# Designing a minibinder against an N-acetyltransferase

How can a small helical protein grip a surface where hydrophobic side chains lie among polar groups and loop backbone? Covering hydrocarbon is generally favorable, but a polar group that gives up its water needs a new partner. This site on an N-acetyltransferase from Alphaproteobacteria poses both problems at once.

Target sequence: MYGPTLTTDRLVLRPLDQGEVGEAYVGWLADPRVNRFLETRHAEQTHASIQAFVESMNASGHSLLWGVFPRASGQHVGNIKLGPINPHYRRADIGLLIGEPAEWGKGYAVEMIGAVTCYGLETLGLKKLTAGCYSANEASRKAFVANGFREVGRRMDHWLVEGEWMDDVILERVAVT

Starting binder, 67 residues: MEELKRLAERAKTDSTAFLKLWFRIGEYFEEYGKDDPRIKRLEELAEEAYESGEQKKMAEKFLEVLS

Predicted structure:
Amino acid sequence: MYGPTLTTDRLVLRPLDQGEVGEAYVGWLADPRVNRFLETRHAEQTHASIQAFVESMNASGHSLLWGVFPRASGQHVGNIKLGPINPHYRRADIGLLIGEPAEWGKGYAVEMIGAVTCYGLETLGLKKLTAGCYSANEASRKAFVANGFREVGRRMDHWLVEGEWMDDVILERVAVT
Amino acid sequence: MEELKRLAERAKTDSTAFLKLWFRIGEYFEEYGKDDPRIKRLEELAEEAYESGEQKKMAEKFLEVLS
């Protein structure tokens, strides 16, 4: 299913269709700088496999996928997902990437997470949002913390990246009742 | 139940309405669930919708129960 378009000061978050999978998106998942902290690095990512992923997210009853587009350029620079959504407990996970390294360090992750957090908690009425990141991915952790997420625990030595074990950082934000 | 019916009509094309309908069905189930056959049927459909993801088809099934 497709979520609504969300906007921030500098970004448009709009539904991503499988027909919109371009060479940039394919290139992100092949770039070691981008995929270092992504589980997709364990398998070859092709145009066809990425289209199938996007199609499966859009066909699901439990996840919303957005492409991320700066207003100034209109360029597809990343993705953000809300899901899987658990309707019994009103929980959802947030996952994101910024695939263009030139777009890093601009605070886009904070804006993306903020927009989806607001939609999830205020518009949908979710009770809790969850996220995870590799312990070495300080940029991701900080972006979630800036949006009021709290670190609630770590799974020790959970990921193996370039011969080094690192933790899985568990982050949550609970709606104010 | 008019709120659920209005959400179900919107839910055919509006994913926000569809997800809110799920949450409202869950709330009704917690309050009335095992003693009301209609609420029990709605909860069963909500489980099917989670597994299948067929938004329009599932919204139409919710409307059939609510009508």

All structures and binding effects here are computed, and only experiments could confirm them.

At the start, the binder's second helix lies across target Met1, Ile85, Pro87 and Leu124, while its third helix reaches target His62 and His88. Each mutant is built on and compared with the reference, the best design so far. Mutations always refer to the binder.

## 1. S15E

Does S15E weaken or strengthen binding to the target?

Prediction: It weakens binding greatly.

Binder Ser15, in helix 2, rests against target Met1 and hydrogen-bonds to the backbone of target Tyr2. With glutamate, no reliable bound arrangement emerges. A longer, charged side chain may not fit so near the target's backbone. Serine stays.

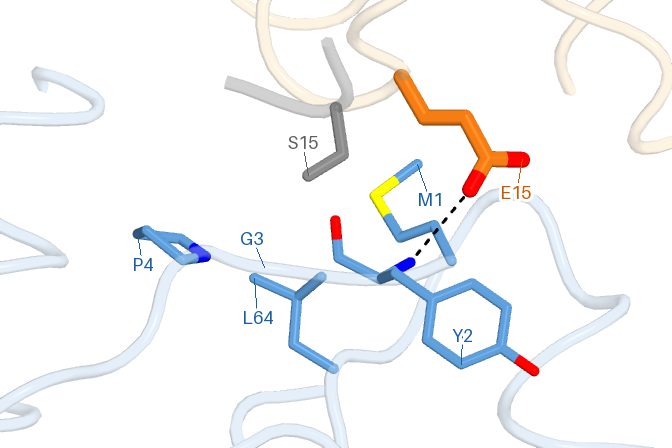
S15E, with the old side chain in gray, the new one in orange, and target residues including Met1 and Tyr2 in blue. Only one of the repeated predictions is pictured each time, with dashes for its possible hydrogen bonds; some don't hold up in repeat predictions, and the text doesn't count them.

## 2. W22M and A46S

Where does W22M with A46S belong: stronger binder, weaker binder, or no change?

Prediction: Stronger binder.

In helix 2, binder Trp22 touches target Gly61 and Pro87, whereas methionine keeps only Pro87. Binder Lys20 also gains contact with target Leu124. Position 46, in helix 3, has no lasting contact as either residue. Flexible methionine may let the helix settle better, but neither mutation is tested alone. Both enter the reference.

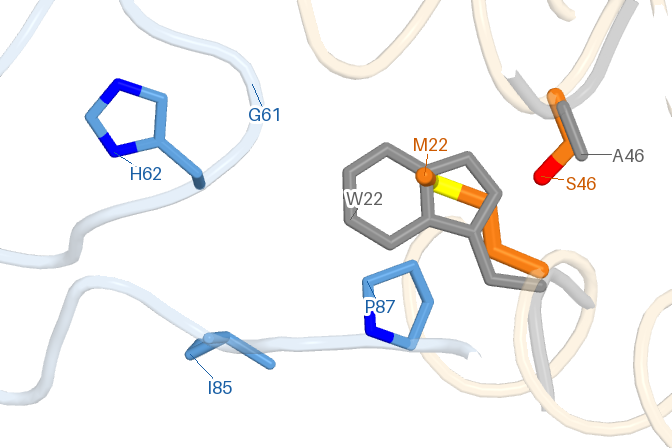
W22M and A46S, shown with target Gly61, His62, Ile85 and Pro87.

## 3. T16I and K61R

Does the mutant with T16I and K61R outperform the reference at binding?

Prediction: No, it underperforms badly.

Binder Thr16, in helix 2, hydrogen-bonds to target Tyr119 and touches Leu124, while binder Lys61, in helix 4, has no persistent target partner. The mutant cannot be placed with confidence. Losing the threonine hydroxyl is a plausible cause, though this pair cannot establish it. Neither mutation is kept.

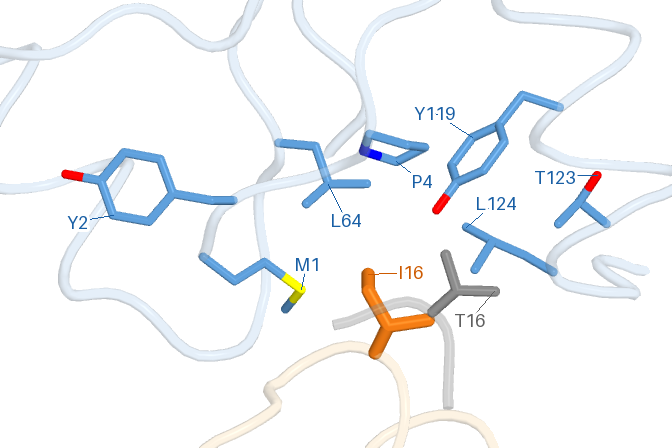
T16I, shown with target residues including Tyr119, Thr123 and Leu124.

## 4. L19W

Should we expect L19W to boost binding?

Prediction: No, expect a decline.

Binder Leu19, in helix 2, nestles among target Met1, Ile85 and Leu124. Tryptophan keeps these and adds target Gly61, His62 and Pro87. Binder Gln55 reaches target Met1, but binder Lys20 leaves target Leu124. The extra bulk may shift the helix, so touching more need not mean fitting better. Leucine stays.

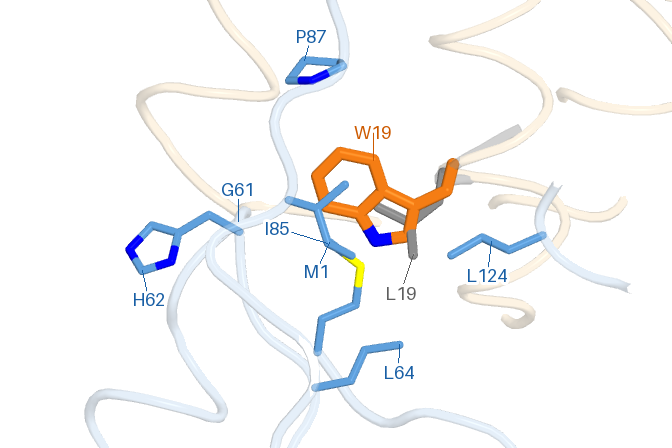
L19W, shown with target residues including Met1, Gly61, His62, Ile85 and Leu124.

## 5. F23M and A49Q

Do F23M and A49Q together weaken or strengthen binding?

Prediction: They weaken it.

Binder Phe23, in helix 2, lies against target Ile85, Pro87, Arg90, Leu124 and Leu126. Methionine loses Ile85, and glutamine at position 49, in helix 3, loses alanine's faint contact with target Gly61. New contacts from binder Leu19 to target Leu64 and binder Glu30 to target His88, including a hydrogen bond, do not compensate. The flat ring may fill this patch better, but either mutation could be responsible. Both are dropped.

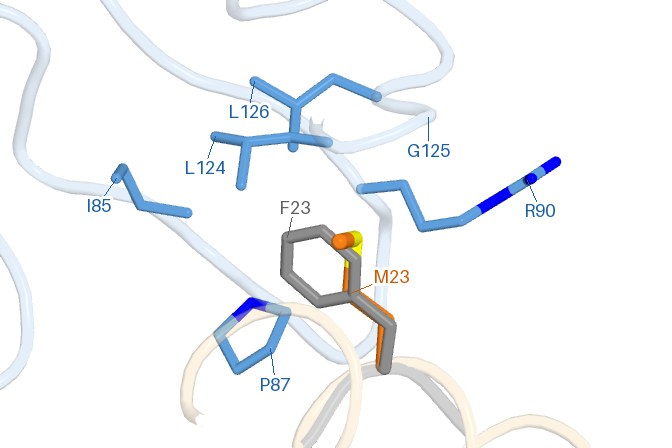
F23M, shown with target residues including Ile85, Pro87, Arg90 and Leu126.

## 6. T16I

Is T16I alone a stronger binder, a weaker binder, or no different?

Prediction: A much weaker binder.

Again no dependable complex forms, so T16I is damaging without K61R. Isoleucine is branched like threonine but has no hydroxyl to offer target Tyr119, which suggests that this hydrogen bond matters. The binder keeps Thr16.

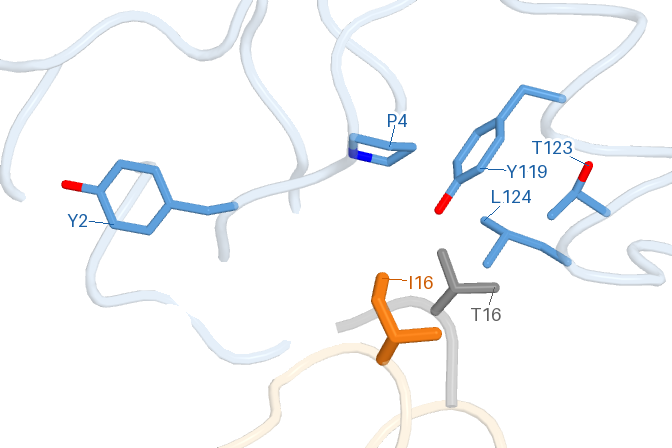
T16I, shown with target Tyr2, Pro4, Tyr119, Thr123 and Leu124.

## 7. S15E and T16I

Does combining S15E and T16I beat the reference at binding?

Prediction: No, it falls far short.

The pair removes the hydroxyls that bond to target Tyr119 and the backbone of target Tyr2, and the binder's placement is uncertain. Neither mutation rescues the other, and the reference stands.

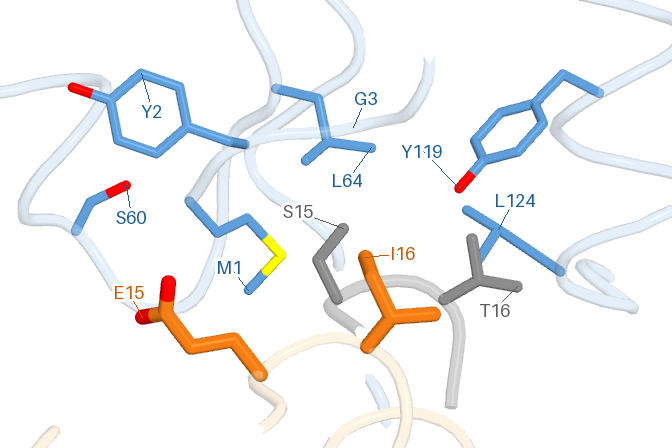
S15E and T16I, shown with target residues including Met1, Tyr2 and Tyr119.

## 8. G26A

Is G26A likely to boost binding?

Prediction: Yes, a boost is likely.

Binder Gly26, in helix 2, makes no stable contact, but alanine's methyl group meets target His88. Binder Leu19 also reaches target Leu64, binder Gln55 reaches target Met1, and binder Ala49 forms a backbone hydrogen bond with target Gly61. Alanine may both fill a small gap and steady the helix. G26A joins the reference.

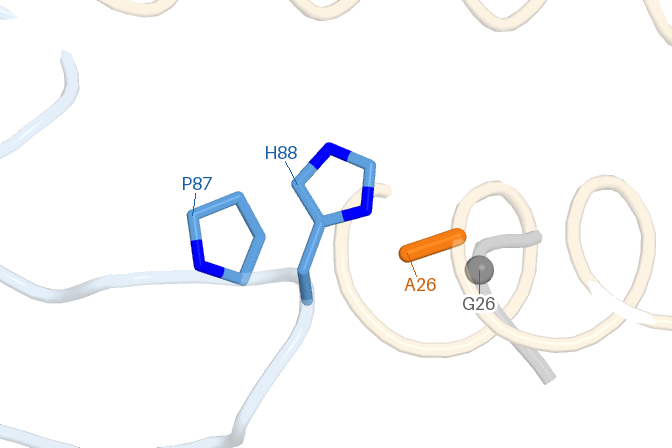
G26A, shown with target Pro87 and His88.

## 9. F23Y

Does F23Y strengthen binding or weaken it?

Prediction: It weakens it sharply.

Tyrosine keeps target Pro87, Arg90 and Leu126 but loses Ile85 and Leu124. The links from binder Ala49 to target Gly61 and binder Gln55 to target Met1 also vanish. The added hydroxyl may displace the ring from its hydrophobic seat. Phenylalanine stays.

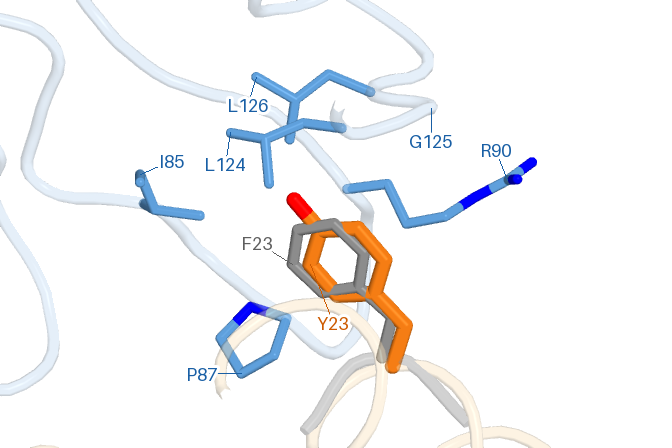
F23Y, shown with target residues including Ile85, Arg90 and Leu124.

## 10. F23K

Which bin fits F23K: stronger binder, weaker binder, or no change?

Prediction: Weaker binder, by a wide margin.

Of the ring's partners, lysine retains only target Arg90 and Leu124. Binder Ala26 gains target Pro87, but binder Lys20 and Ala49 lose their links to target Leu124 and Gly61, respectively. A positive charge probably suits neither the hydrophobic patch nor the nearby arginine. The mutation is discarded.

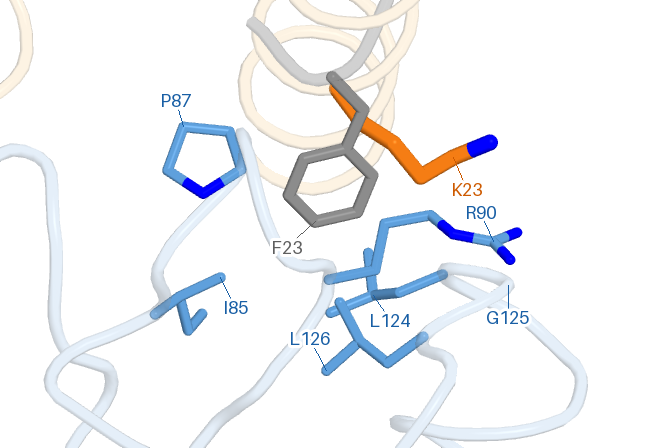
F23K, shown with target residues including Pro87, Arg90 and Leu124.

## 11. Q55L

Does the Q55L mutant outperform the reference at binding?

Prediction: Yes, it outperforms.

Binder position 55, in helix 4, touches target Met1 both before and after. Leucine is probably a better companion than a polar amide for that nonpolar side chain. Binder Tyr50 also gains a backbone hydrogen bond with target His62. Q55L is carried forward.

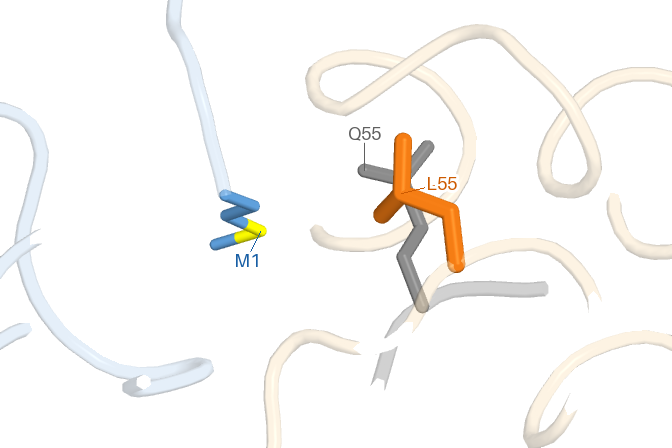
Q55L, shown with target Met1.

## 12. T16I

Should we expect T16I to boost binding in this updated reference?

Prediction: No, expect a steep decline.

This time isoleucine has a defined position, against target Tyr119, Thr123 and Leu124, but threonine's hydrogen bond to Tyr119 is gone. Hydrophobic contact apparently cannot replace it. Threonine stays.

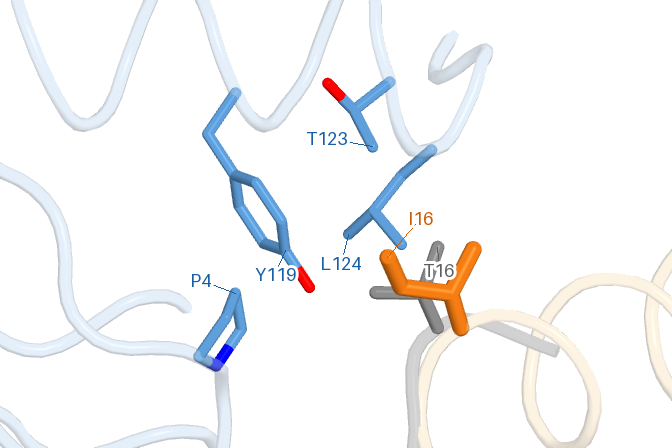
T16I, shown with target Pro4, Tyr119, Thr123 and Leu124.

## 13. S15T and G53Q

Do S15T and G53Q weaken or strengthen binding?

Prediction: They weaken it greatly.

Threonine preserves serine's interactions and adds packing against target Tyr2. In a binder loop, glutamine merely grazes target Ala59, where glycine makes a backbone hydrogen bond. Binder Phe18 loses target Met1, and binder Tyr50 loses its backbone bond to target His62. Crowding at position 15 or lost flexibility at 53 could explain this. Neither mutation is kept.

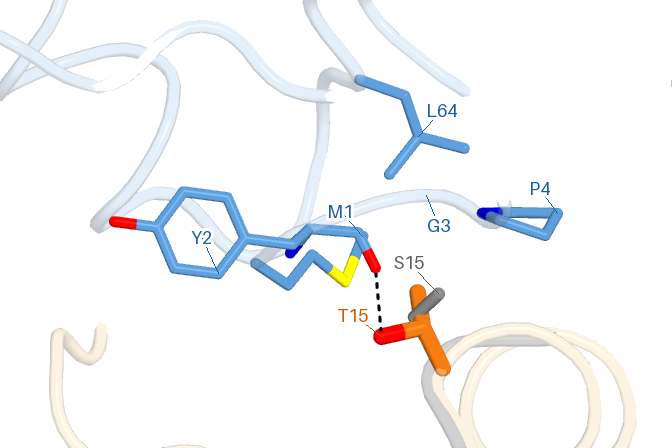
S15T, shown with target residues including Met1, Tyr2 and Gly3.

## 14. F23Y

On the present reference, does F23Y give a stronger binder, a weaker binder, or no change?

Prediction: A weaker binder.

Tyrosine now holds target Leu124 along with Pro87, Arg90 and Leu126, which may explain the milder penalty. It still misses target Ile85, and the binder keeps Phe23.

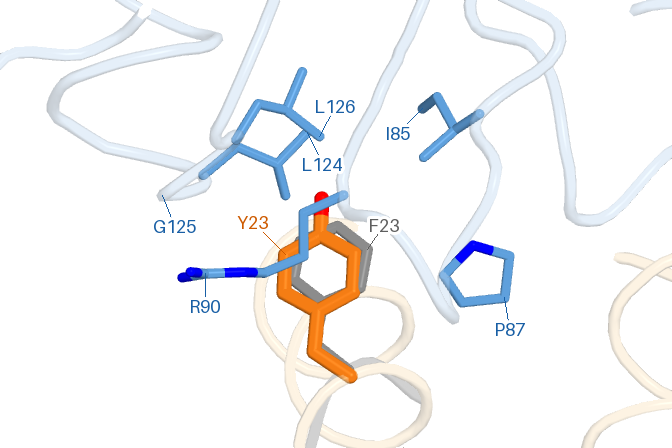
F23Y, shown with target residues including Ile85, Pro87, Leu124 and Leu126.

## 15. L19F and E43L

Does the mutant with L19F and E43L bind better than the reference?

Prediction: No, it underperforms.

Phenylalanine keeps leucine's partners and adds target Gly61, His62 and Leu64. In helix 3, binder Glu43 hydrogen-bonds to target His88, which its replacement only brushes. Binder Met22 and Tyr50 lose target Pro87, and Tyr50 loses its backbone bond to target His62. Added bulk, the missing polar partner, or both may be responsible. The reference stands.

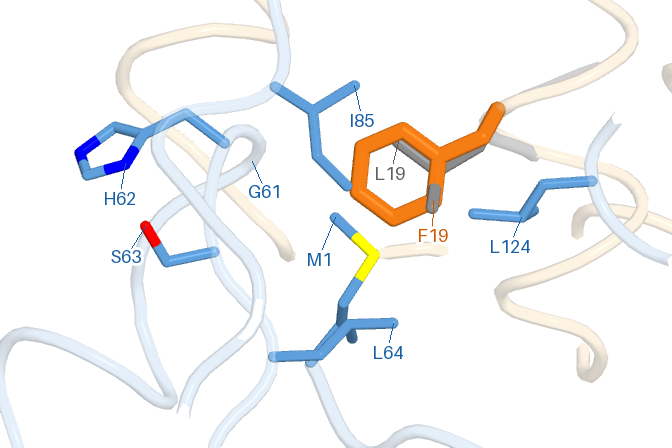
L19F, shown with target residues including Met1, Gly61, His62 and Leu64.

## 16. K20T and A49T

Are K20T and A49T likely to boost binding?

Prediction: No, expect a large decline.

Binder Lys20, in helix 2, lies along target Leu124 and hydrogen-bonds to the backbone of target Thr123. Threonine does neither, probably for lack of reach. Binder position 49 still only skims target Gly61. Binder Met22 loses target Pro87, and binder Tyr50 loses its backbone bond to target His62. The mutations' effects cannot be separated, and both are dropped.

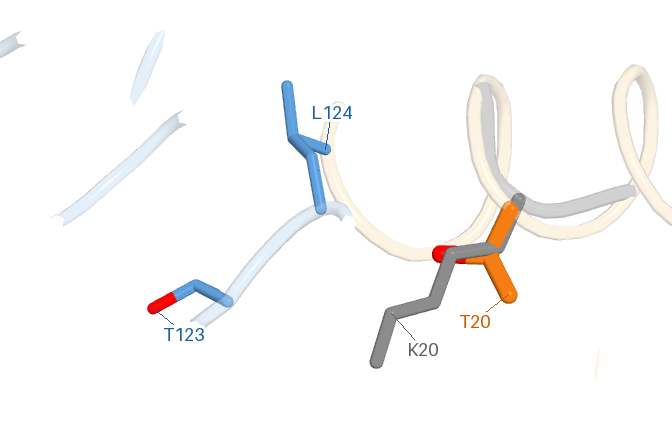
K20T, shown with target Thr123 and Leu124.

## 17. F23H

Does F23H weaken or strengthen binding?

Prediction: It weakens it.

Histidine keeps only target Arg90, giving up phenylalanine's hydrophobic partners, and binder Lys20 slips off target Leu124. A smaller, more polar ring seems a poor match for this patch. Phenylalanine stays.

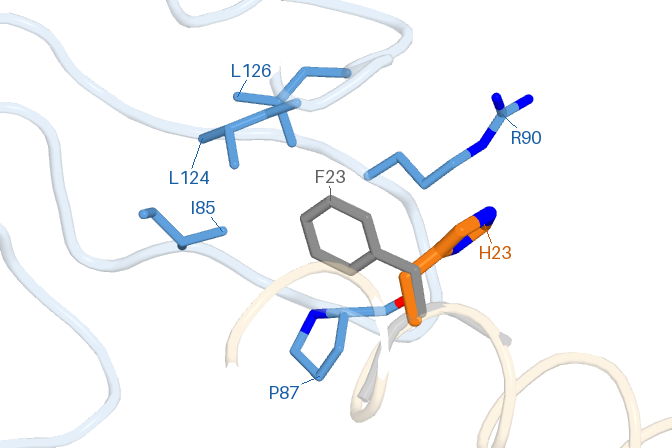
F23H, shown with target Ile85, Pro87, Arg90, Leu124 and Leu126.

## 18. L19Q and S52Q

How should we sort L19Q with S52Q: stronger binder, weaker binder, or no change?

Prediction: Weaker binder.

Binder Gln19 keeps target Met1, Ile85 and Leu124 and adds a hydrogen bond to the backbone of target Gly61. At binder loop position 52, glancing contacts with target Ala59 and Gly61 persist, while that with Ser60 disappears. These contacts do not readily explain the decline, though burying an amide among hydrophobic groups may be costly. Neither mutation is isolated, and neither is kept.

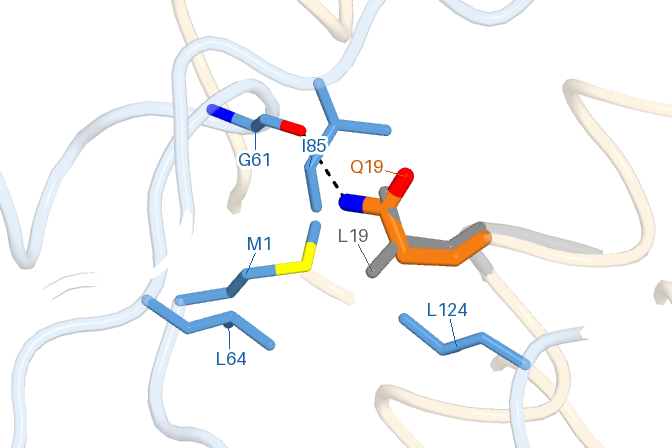
L19Q, shown with target Met1, Gly61, Leu64, Ile85 and Leu124.

## What this target wants from a binder

The best design carries W22M, A46S, G26A and Q55L. It is predicted to bind far better than the start, with a confidently modelled interface.

Final sequence: MEELKRLAERAKTDSTAFLKLMFRIAEYFEEYGKDDPRIKRLEELSEEAYESGELKKMAEKFLEVLS

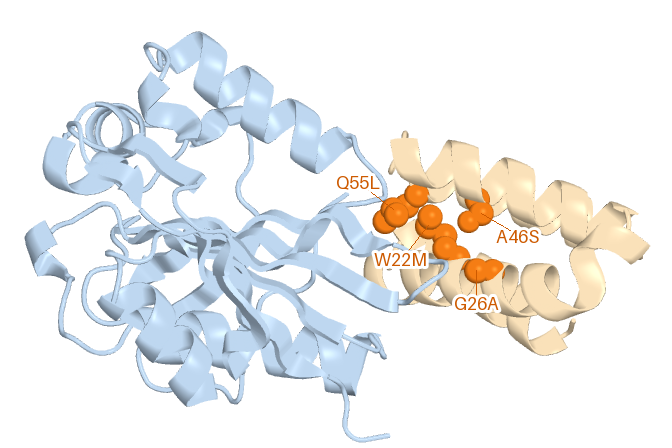
The whole final complex, with the target in pale blue, the binder in pale orange and side chains that differ from the start as orange spheres.

The predictions favor a closely fitted hydrophobic center on binder helix 2. Leucine at 19 spans target Met1, Ile85 and Leu124, and phenylalanine at 23 covers the patch around target Ile85, a residue that every replacement misses. Nearby, they favor modest nonpolar side chains: alanine at 26 against target His88, leucine at 55 against target Met1 and, tested only alongside A46S, methionine at 22 against target Pro87.

Around that center, they favor hydrogen bonds, especially from the small hydroxyl side chains of binder Ser15 and Thr16 to the target's Tyr2 backbone and Tyr119. Binder Lys20, Glu43 and Gly53 also seem worth preserving, although that evidence comes from paired mutations, and binder Tyr50 holds the target's Gly61 and His62 backbone. The predictions argue against extra bulk or polarity at 19, polar or charged groups at 23, a long acidic side chain at 15, and trading the hydroxyl at 16 for hydrocarbon.